Biochemist: The target is a KTSC domain-containing protein from Massilia sp. Root418: MGMTKAVLTEAEDVYVDYDYEGVMFRCEAASRSIFRKFYGEAEHPLPIDHTNKLFNDALRFGERSSKEKYDSADCA

The starting antibody Fv, numbered sequentially along each chain, is: VH: EVQLVESGGGLVQPGGSLRLSCAASGFNIGIYGMHWVRQAPGKGLEWVAYIRTSRGRISYADSVKGRFTISADTSKNTAYLQMNSLRAEDTAVYYCARGKRPGTPLMGYWGQGTLVTVSS VL: DIQMTQSPSSLSASVGDRVTITCRASQSIYIYLAWYQQKPGKAPKLLIYSASSLYSGVPSRFSGSRSGTDFTLTISSLQPEDFATYYCQQEFPPGQVYTFGQGTKVEIK

Computed backbone of the complex, before any changes:
């Protein structure tokens, strides 16, 4: 079941995993910022906009994940 | 640099078995999708099997289910295709291919291929 | 069970011609279709992914487009090195199956 941008309004950080594209997103509750992390890479330091195509595809086709998975070295 | 080298092809009788290897260098196969794709002489490409060990993902084409087993040994950085109960229609060049990025199955890198001939 | 129907199966063209190859998916695959080029005796090479994204190092004369479940590969001005066989492939894998079309052979006229 897909996710919506409601994940951006939750009280806790939300982690989105889009395995098909090898990418995860961290929706930071405190700042309402979205961060991107490709598998095998460090989190990109600049937030992305909520209109980012890959993020929206991740909401549509990806899965809700965990901080533990996101923080792992390769996410994969 | 990324390299994939297939080996283990040869002539085998129907009903026989053969194991193909895909030795990888320049990357760690554990977090990448690895494929086997075959091409019979004069014919088109046929996807055969897929593995990504990091998430335990394995899938097969219907034509080989129950006869072929894909596997990988991350300590040797090598993927394998165990082919059992071989048939004449399995005669093909077998390519291994790697996803273009970690996780994604899109085939960005290919080996040179190894020929399997199944004949009496 | 997604089927990829590619057309034509072969075509003849001259250097400089505009060439169009089509691929139809039996059900929606959104944008997740790739195009490959293969020359005799060689492994395939990725040209286009996600329907229209040009892979690294591929000449700009290659382009891809989508209309619903119909996908098109276009070579704007055919070059001698473009005589090859072209395959479409489903990228988006319900059930993790990565089906190829049957191929289109582009031959010199």
């Amino acid at each position: 079941m897909g996710m919506t941008k409601a994940v951006l309004t939750e009280a806790e950080d939300v982690y989105v995993d889009y395995d098909y594209e090898g990418v995860m997103f961290r929706c930071e509750a405190a700042s309402r910022s979205i961060f991107r992390k490709f598998y095998g890479e460090a989190e990109h330091p600049l937030p992305i906009d909520h209109t980012n195509k890959l993020f929206n595809d991740a909401l549509r086709f990806g899965e809700r994940s965990s901080k533990e998975k996101y923080d792992s070295a390769d996410c994969a | 640099e990324v390299q994939l080298v297939e080996s283990g092809g040869g002539l085998v009788q129907p009903g026989g078995s053969l194991r193909l290897s895909c030795a990888a260098s320049g990357f760690n196969i554990g977090i990448y999708g690895m494929h086997w794709v075959r091409q019979a002489p004069g014919k088109g490409l046929e996807w055969v099997a897929y593995i990504r060990t990091s998430r335990g993902r394995i899938s097969y084409a219907d034509s080989v289910k129950g006869r072929f087993t894909i596997s990988a040994d991350t300590s040797k950085n090598t993927a394998y295709l165990q082919m059992n109960s071989l048939r004449a229609e399995d005669t093909a060049v077998y390519y291994c291919a790697r996803g273009k990025r970690p996780g994604t199955p899109l085939m960005g890198y290919w080996g040179q291929g190894t020929l399997v001939t199944v004949s009496s | 069970d997604i089927q990829m129907t590619q057309s034509p199966s072969s075509l003849s063209a001259s250097v400089g011609d505009r060439v169009t190859i089509t691929c139809r998916a039996s059900q929606s695959i959104y944008i997740y279709l790739a195009w490959y080029q293969q020359k005799p005796g060689k492994a395939p090479k990725l040209l286009i992914y996600s329907a229209s994204s040009l892979y690294s190092g591929v000449p700009s004369r290659f382009s891809g487009s989508r209309s619903g479940t119909d996908f098109t590969l276009t070579i704007s001005s055919l070059q001698p090195e473009d005589f090859a066989t072209y395959y479409c492939q489903q990228e988006f894998p319900p059930g993790q199956v990565y089906t190829f079309g049957q191929g289109t052979k582009v031959e010199i006229k």

Structural biologist: Every structure and outcome here is a computational prediction, not an assay result.

Biochemist: The first candidate has heavy R to K at position 52, heavy T to S at 104 and light F to Y at 92. Is it a predicted improvement?

Structural biologist: No, a large step backward. Originally, heavy R52 in CDR-H2 forms a salt bridge with target D19, heavy T104 in CDR-H3 hydrogen-bonds to target Y20's backbone, and light F92 in CDR-L3 rests on target F61. Though conservative, these swaps together leave no reliable pose to interpret.

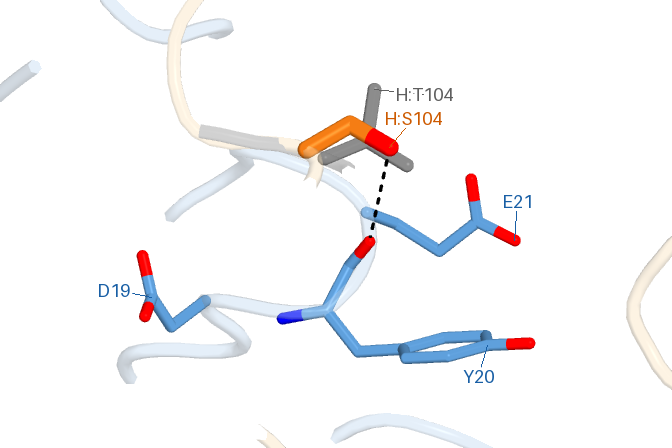
Heavy T to S at 104 near target D19, Y20 and E21, with the old side chain gray, the new orange and the target blue. Throughout, dashed lines are the polar contacts of just the one model drawn; the text goes by what most predictions agree on, which may be fewer bonds.

Biochemist: Does heavy R to K at 52, with light E to T at 91, reduce the predicted hold?

Structural biologist: Yes, it does. Lysine still pairs with target D19 but loses arginine's hydrogen bond to target A76's backbone. Light T91 in CDR-L3 preserves the contacts with target Y20, so I suspect the missing guanidinium, which can bridge several acceptors.

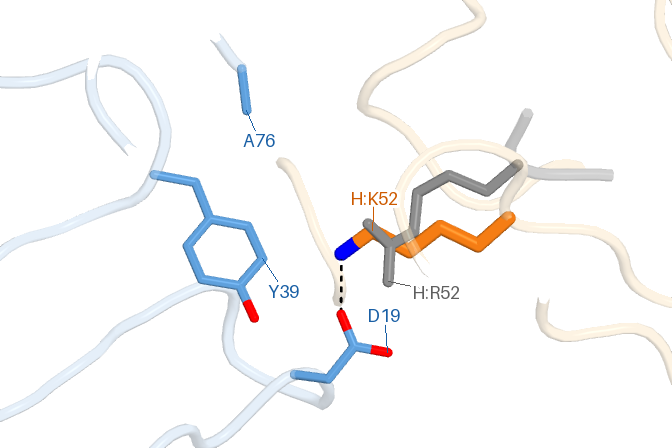
Heavy R to K at 52 near target D19, Y39 and A76.

Biochemist: Do heavy R to S at 57, heavy T to S at 104 and light Y to A at 32 improve or spoil predicted binding?

Structural biologist: They spoil it, and the placement becomes uncertain. Heavy R57 in CDR-H2 normally pairs with target D19, while light Y32 in CDR-L1 hydrogen-bonds to target Y18 and lies against Y20. Removing both charge and ring may cost too much.

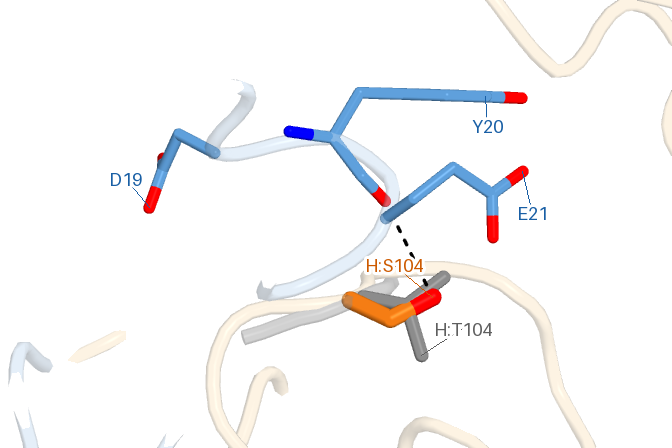
Heavy T to S at 104 beside target D19, Y20 and E21.

Biochemist: What is the predicted verdict on heavy P to E at 105 with light I to H at 31?

Structural biologist: Unfavourable. Light H31 in CDR-L1 gains a hydrogen bond to target D57. But heavy E105 in CDR-H3, while touching target Y20 as proline does, brings negative charge near target D19. That repulsion, and heavy T104's lost hydrogen bond, may outweigh the gain.

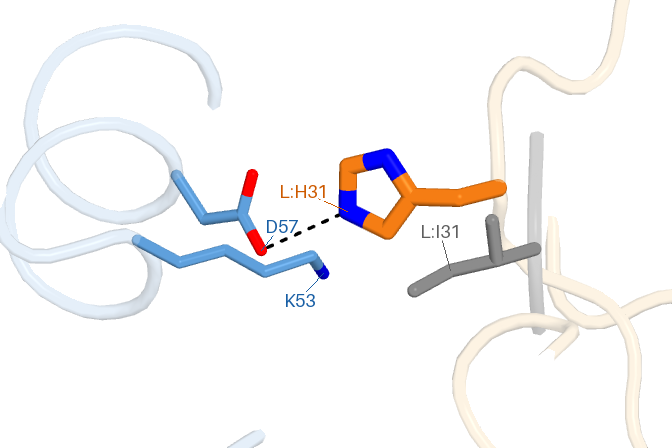
Light I to H at 31 near target K53 and D57.

Biochemist: Can heavy R to T at 52, R to I at 55 and R to F at 101 beat the running best's predicted binding?

Structural biologist: No, they fall far short, without a dependable pose. These CDR-H2 and CDR-H3 arginines supply salt bridges to target D17, D19 and E21, which neutral side chains cannot replace.

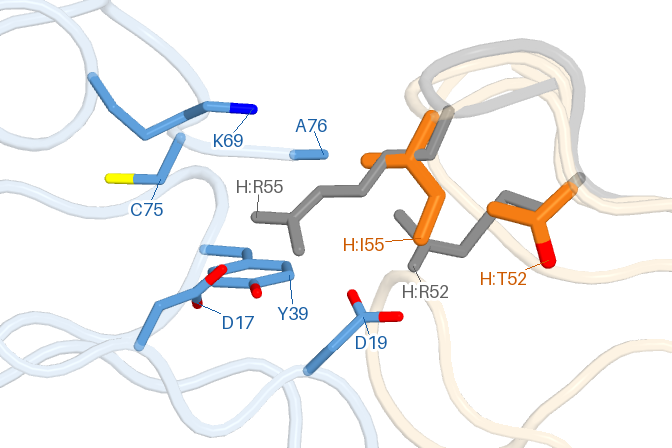
Heavy R to I at 55 and R to T at 52, laid onto the earlier pose, near target D17, D19 and Y39.

Biochemist: Are heavy R to K at 55, heavy P to A at 105 and light P to Y at 93 a predicted improvement?

Structural biologist: No, a major setback, with no trustworthy placement. Lysine keeps the charge but may not reproduce heavy R55's hydrogen bonds to target Y39, C75 and A76. Both prolines normally touch target Y20 and may also stiffen their CDR3 loops.

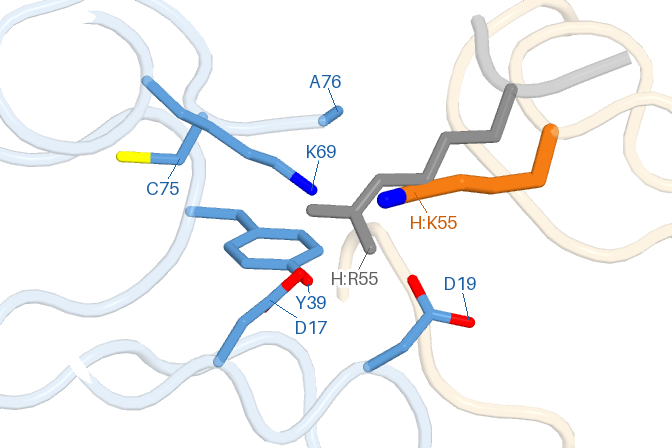
Heavy R to K at 55 near target D17, D19, Y39 and A76.

Biochemist: Do heavy T to S at 104, light Y to F at 32 and light E to T at 91 weaken the modelled hold?

Structural biologist: No, it becomes firmer, making this the running best. Light F32 gives up the hydrogen bond to target Y18 but lies against both Y20 and F61, a setting suited to a nonpolar ring. Heavy S104 and light T91 still hydrogen-bond to target Y20, and light Y49 now meets target E21. The serine and threonine also appear in losing candidates, so no swap earns sole credit.

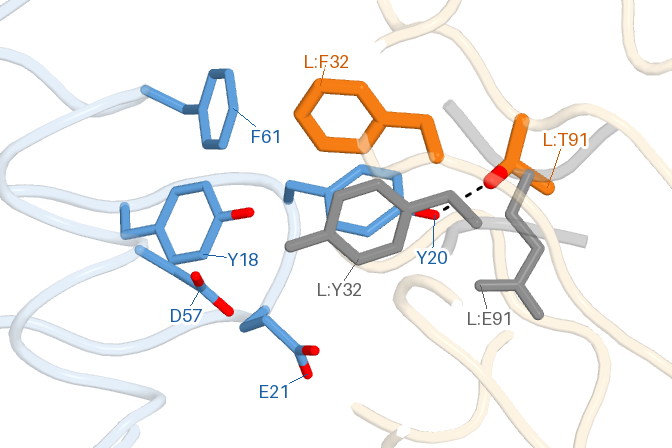
Light Y to F at 32 and E to T at 91 near target Y18, Y20 and F61.

Biochemist: Should heavy S to L at 54, heavy R to L at 55 and light T to H at 91 help or hurt predicted binding?

Structural biologist: They hurt it, and the pose shifts. The CDR-H2 leucines settle against target Y39 and A73, sacrificing the salt bridge to D19 and hydrogen bonds to A76. Light H91 touches target Y20 without hydrogen-bonding. Greasy contact seems a poor substitute for these polar anchors.

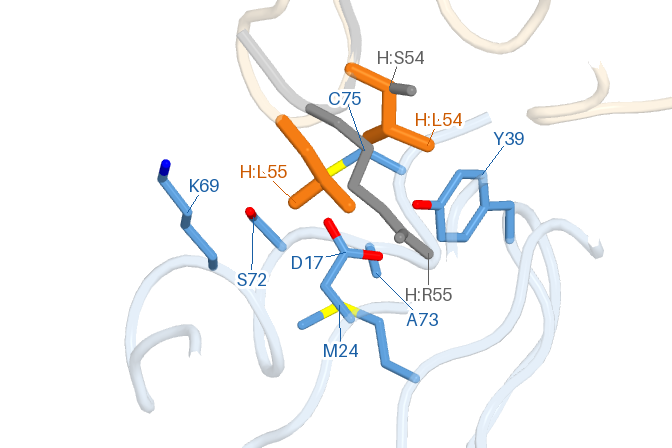
Heavy R to L at 55 and S to L at 54 near target M24, Y39 and A73, with the old binder laid onto the new pose.

Biochemist: How do the predictions judge heavy R to E at 101, heavy S to P at 104 and light I to V at 31?

Structural biologist: Unfavourably. Reversing heavy R101's charge forfeits its contact with target F38 and salt bridge to E41. Heavy P104 touches target Y20 but cannot donate a hydrogen bond, and the shorter light V31 lets go of target D57 and F61. Any of these losses could matter.

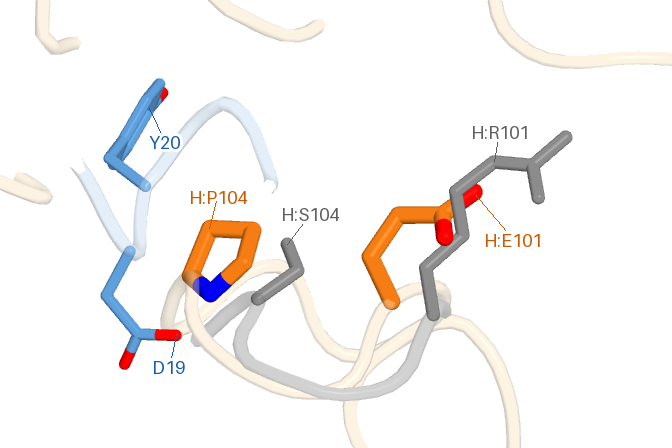
Heavy S to P at 104 and R to E at 101, with target D19 and Y20 and the old binder laid onto the new pose.

Biochemist: Are heavy S to E at 54, light Y to R at 30 and light I to L at 31 expected to out-bind the running best?

Structural biologist: No, they trail badly, with no convincing pose. Heavy S54 normally hydrogen-bonds to target A76, whose terminal carboxylate could repel glutamate. Both light CDR-L1 residues cover target F61, where arginine may be too polar.

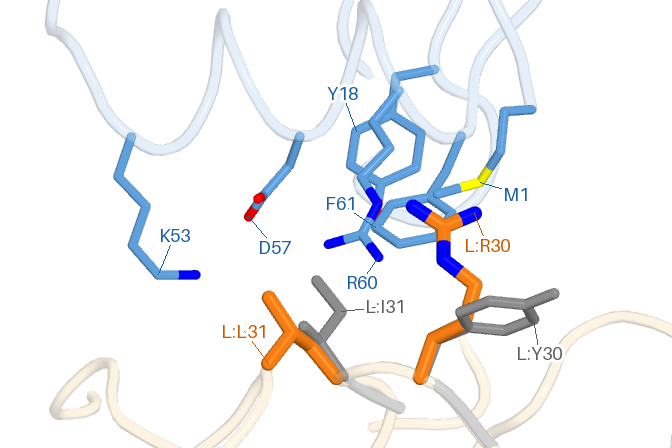
Light Y to R at 30 and I to L at 31, laid onto the earlier pose, near target D57, R60 and F61.

Biochemist: Do light I to N at 31, S to D at 53 and F to Y at 92 make a predicted improvement?

Structural biologist: No, a steep decline. Light D53 in CDR-L2 gains a salt bridge to target K53, and light Y92 reaches target F61. However, light N31 leaves that ring, and heavy S104 and L106 lose their contacts with target Y20. The gains apparently cannot cover those central losses.

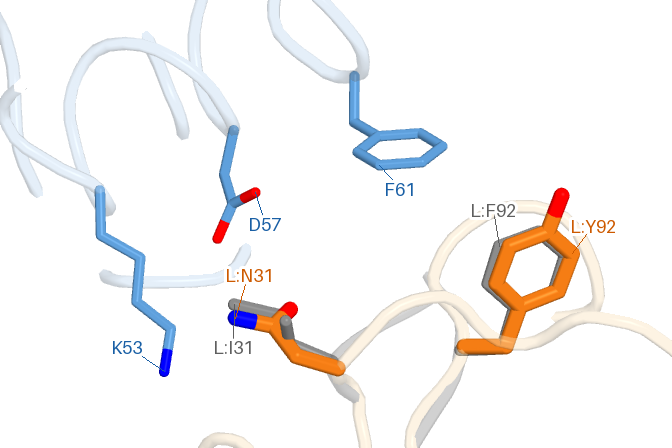
Light I to N at 31 and F to Y at 92 near target K53, D57 and F61, with the old binder laid onto the new pose.

Biochemist: Do light Y to L at 30 and S to N at 53 loosen the predicted hold?

Structural biologist: No, it tightens, and both carry forward. Light L30 drops tyrosine's contact with target M1 but keeps F61 covered. Light N53 hydrogen-bonds to target K53, which serine only grazes. Its longer neutral amide plausibly suits that lysine, though either swap could be responsible.

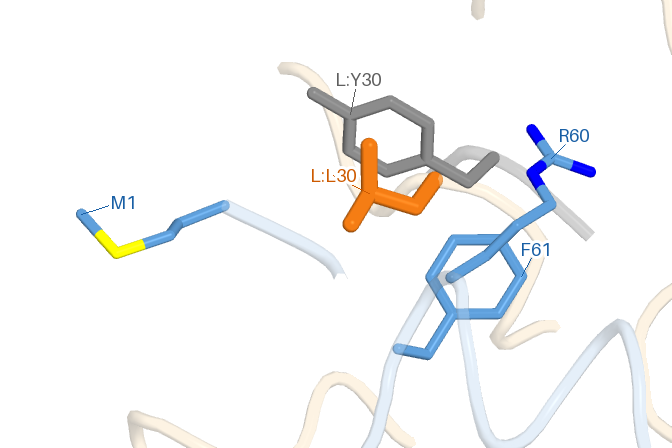
Light Y to L at 30 near target M1, R60 and F61.

Biochemist: Do heavy I to T at 58, light G to S at 95 and light Q to G at 96 improve or spoil computed binding?

Structural biologist: They improve it and join the running best. None of these CDR-H2 and CDR-L3 positions touches the target consistently, before or after, so contacts don't explain the gain. Altered loop shape is one possibility.

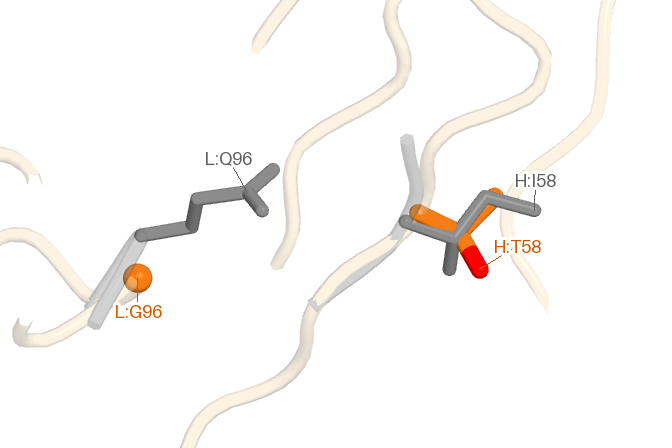
Heavy I to T at 58 and light Q to G at 96, with no target residue close enough to draw.

Biochemist: What is the predicted verdict for heavy I to N at 31, heavy G to R at 103 and light F to V at 32?

Structural biologist: Strongly unfavourable, and the pose is unresolved. Heavy I31 in CDR-H1 normally leans on target D74 and A76. Heavy G103 in CDR-H3 skims target D19 and Y39, perhaps leaving no room for arginine. Valine probably cannot span target Y18, Y20 and F61 as light F32 does.

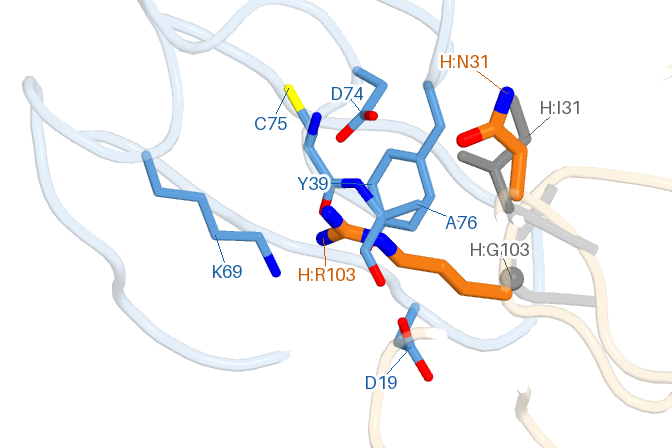
Heavy G to R at 103 and I to N at 31, laid onto the earlier pose, near target D19, Y39, D74 and A76.

Biochemist: Can heavy I to V at 31, heavy P to R at 105 and light N to D at 53 surpass the running best's modelled binding?

Structural biologist: No, they fall well short. Heavy R105 pairs with target D19 and light D53 with target K53, but the aspartate also approaches the acidic target D57. Meanwhile, heavy V31 loses touch, and proline's contact and heavy S104's hydrogen bond with target Y20 disappear. Again, new salt bridges don't seem to compensate.

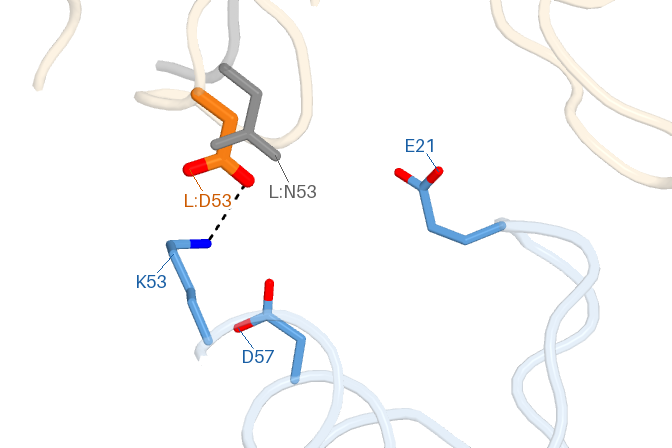
Light N to D at 53 near target E21, K53 and D57.

Biochemist: Are light L to T at 30 and N to L at 53 predicted to be an improvement?

Structural biologist: No, a big step backward. Light T30 only brushes target F61, and light L53 touches target K53 without asparagine's hydrogen bond. The polarity appears reversed from what each site prefers.

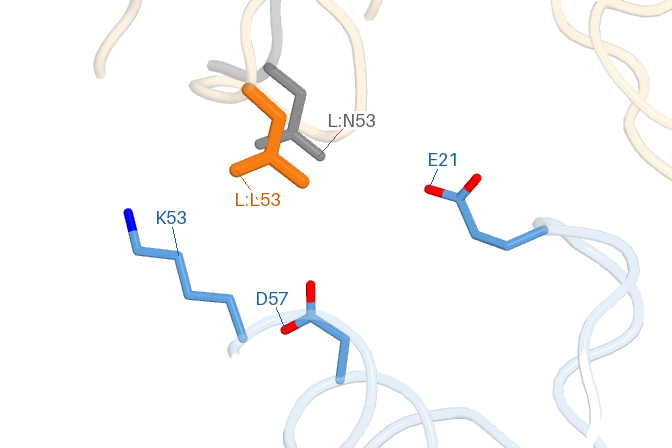
Light N to L at 53 near target E21, K53 and D57.

Biochemist: Do heavy S to R at 104, light Y to R at 49 and light T to L at 91 reduce the expected hold?

Structural biologist: Yes, sharply, and no credible pose emerges. Heavy S104 and light T91 normally hydrogen-bond to target Y20, while light Y49, in the framework, rests against target E21. Arginines may crowd this loop despite its acidity, and leucine lacks threonine's hydroxyl.

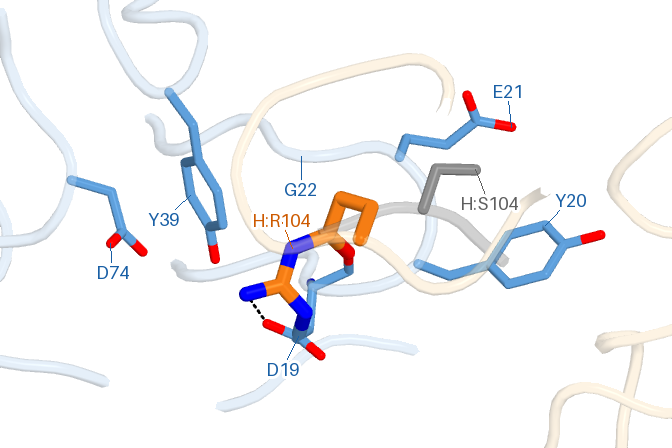
Heavy S to R at 104 near target D19, Y20 and E21.

Biochemist: Which design comes out best overall?

Structural biologist: The one carrying heavy T58 and S104 with light L30, F32, N53, T91, S95 and G96. It is predicted to bind far better than the start, with a confidently modelled interface: VH: EVQLVESGGGLVQPGGSLRLSCAASGFNIGIYGMHWVRQAPGKGLEWVAYIRTSRGRTSYADSVKGRFTISADTSKNTAYLQMNSLRAEDTAVYYCARGKRPGSPLMGYWGQGTLVTVSS VL: DIQMTQSPSSLSASVGDRVTITCRASQSILIFLAWYQQKPGKAPKLLIYSASNLYSGVPSRFSGSRSGTDFTLTISSLQPEDFATYYCQQTFPPSGVYTFGQGTKVEIK

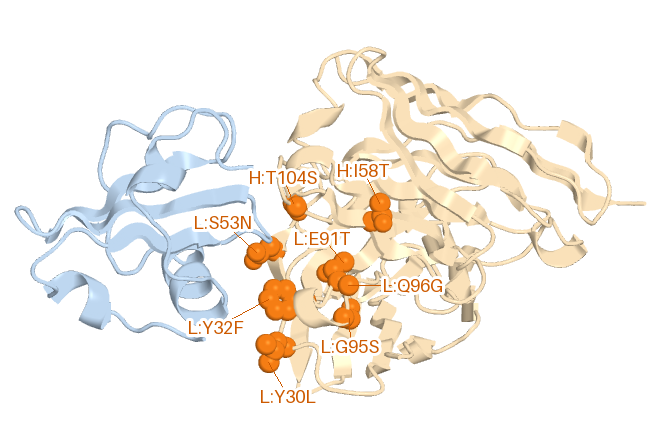
The final complex, with the target pale blue, the binder pale orange and changed side chains as orange spheres.

Biochemist: What does this target want from a binder?

Structural biologist: The predictions favor enclosing target Y20, with small hydroxyl side chains at heavy 104 and light 91 and nonpolar contact from heavy P105, heavy L106 and light P93. On the target's helix, F61 suits the hydrophobic light L30, I31 and F32, while K53 suits a neutral amide at light 53.

The acidic loop wants positive partners: heavy R52 and R55 for target D19, and heavy K100 for target E21. Those arginines and heavy S54 also hydrogen-bond to the target's C-terminal backbone, beside heavy I31, while heavy R101 and P102 rest on target F38 and Y39.

Since swaps come in groups, individual effects remain inferences. Still, the predictions argue against replacing those arginines, even with lysine, shrinking light F32, putting acid near target D19, or trading contacts with target Y20 for new salt bridges.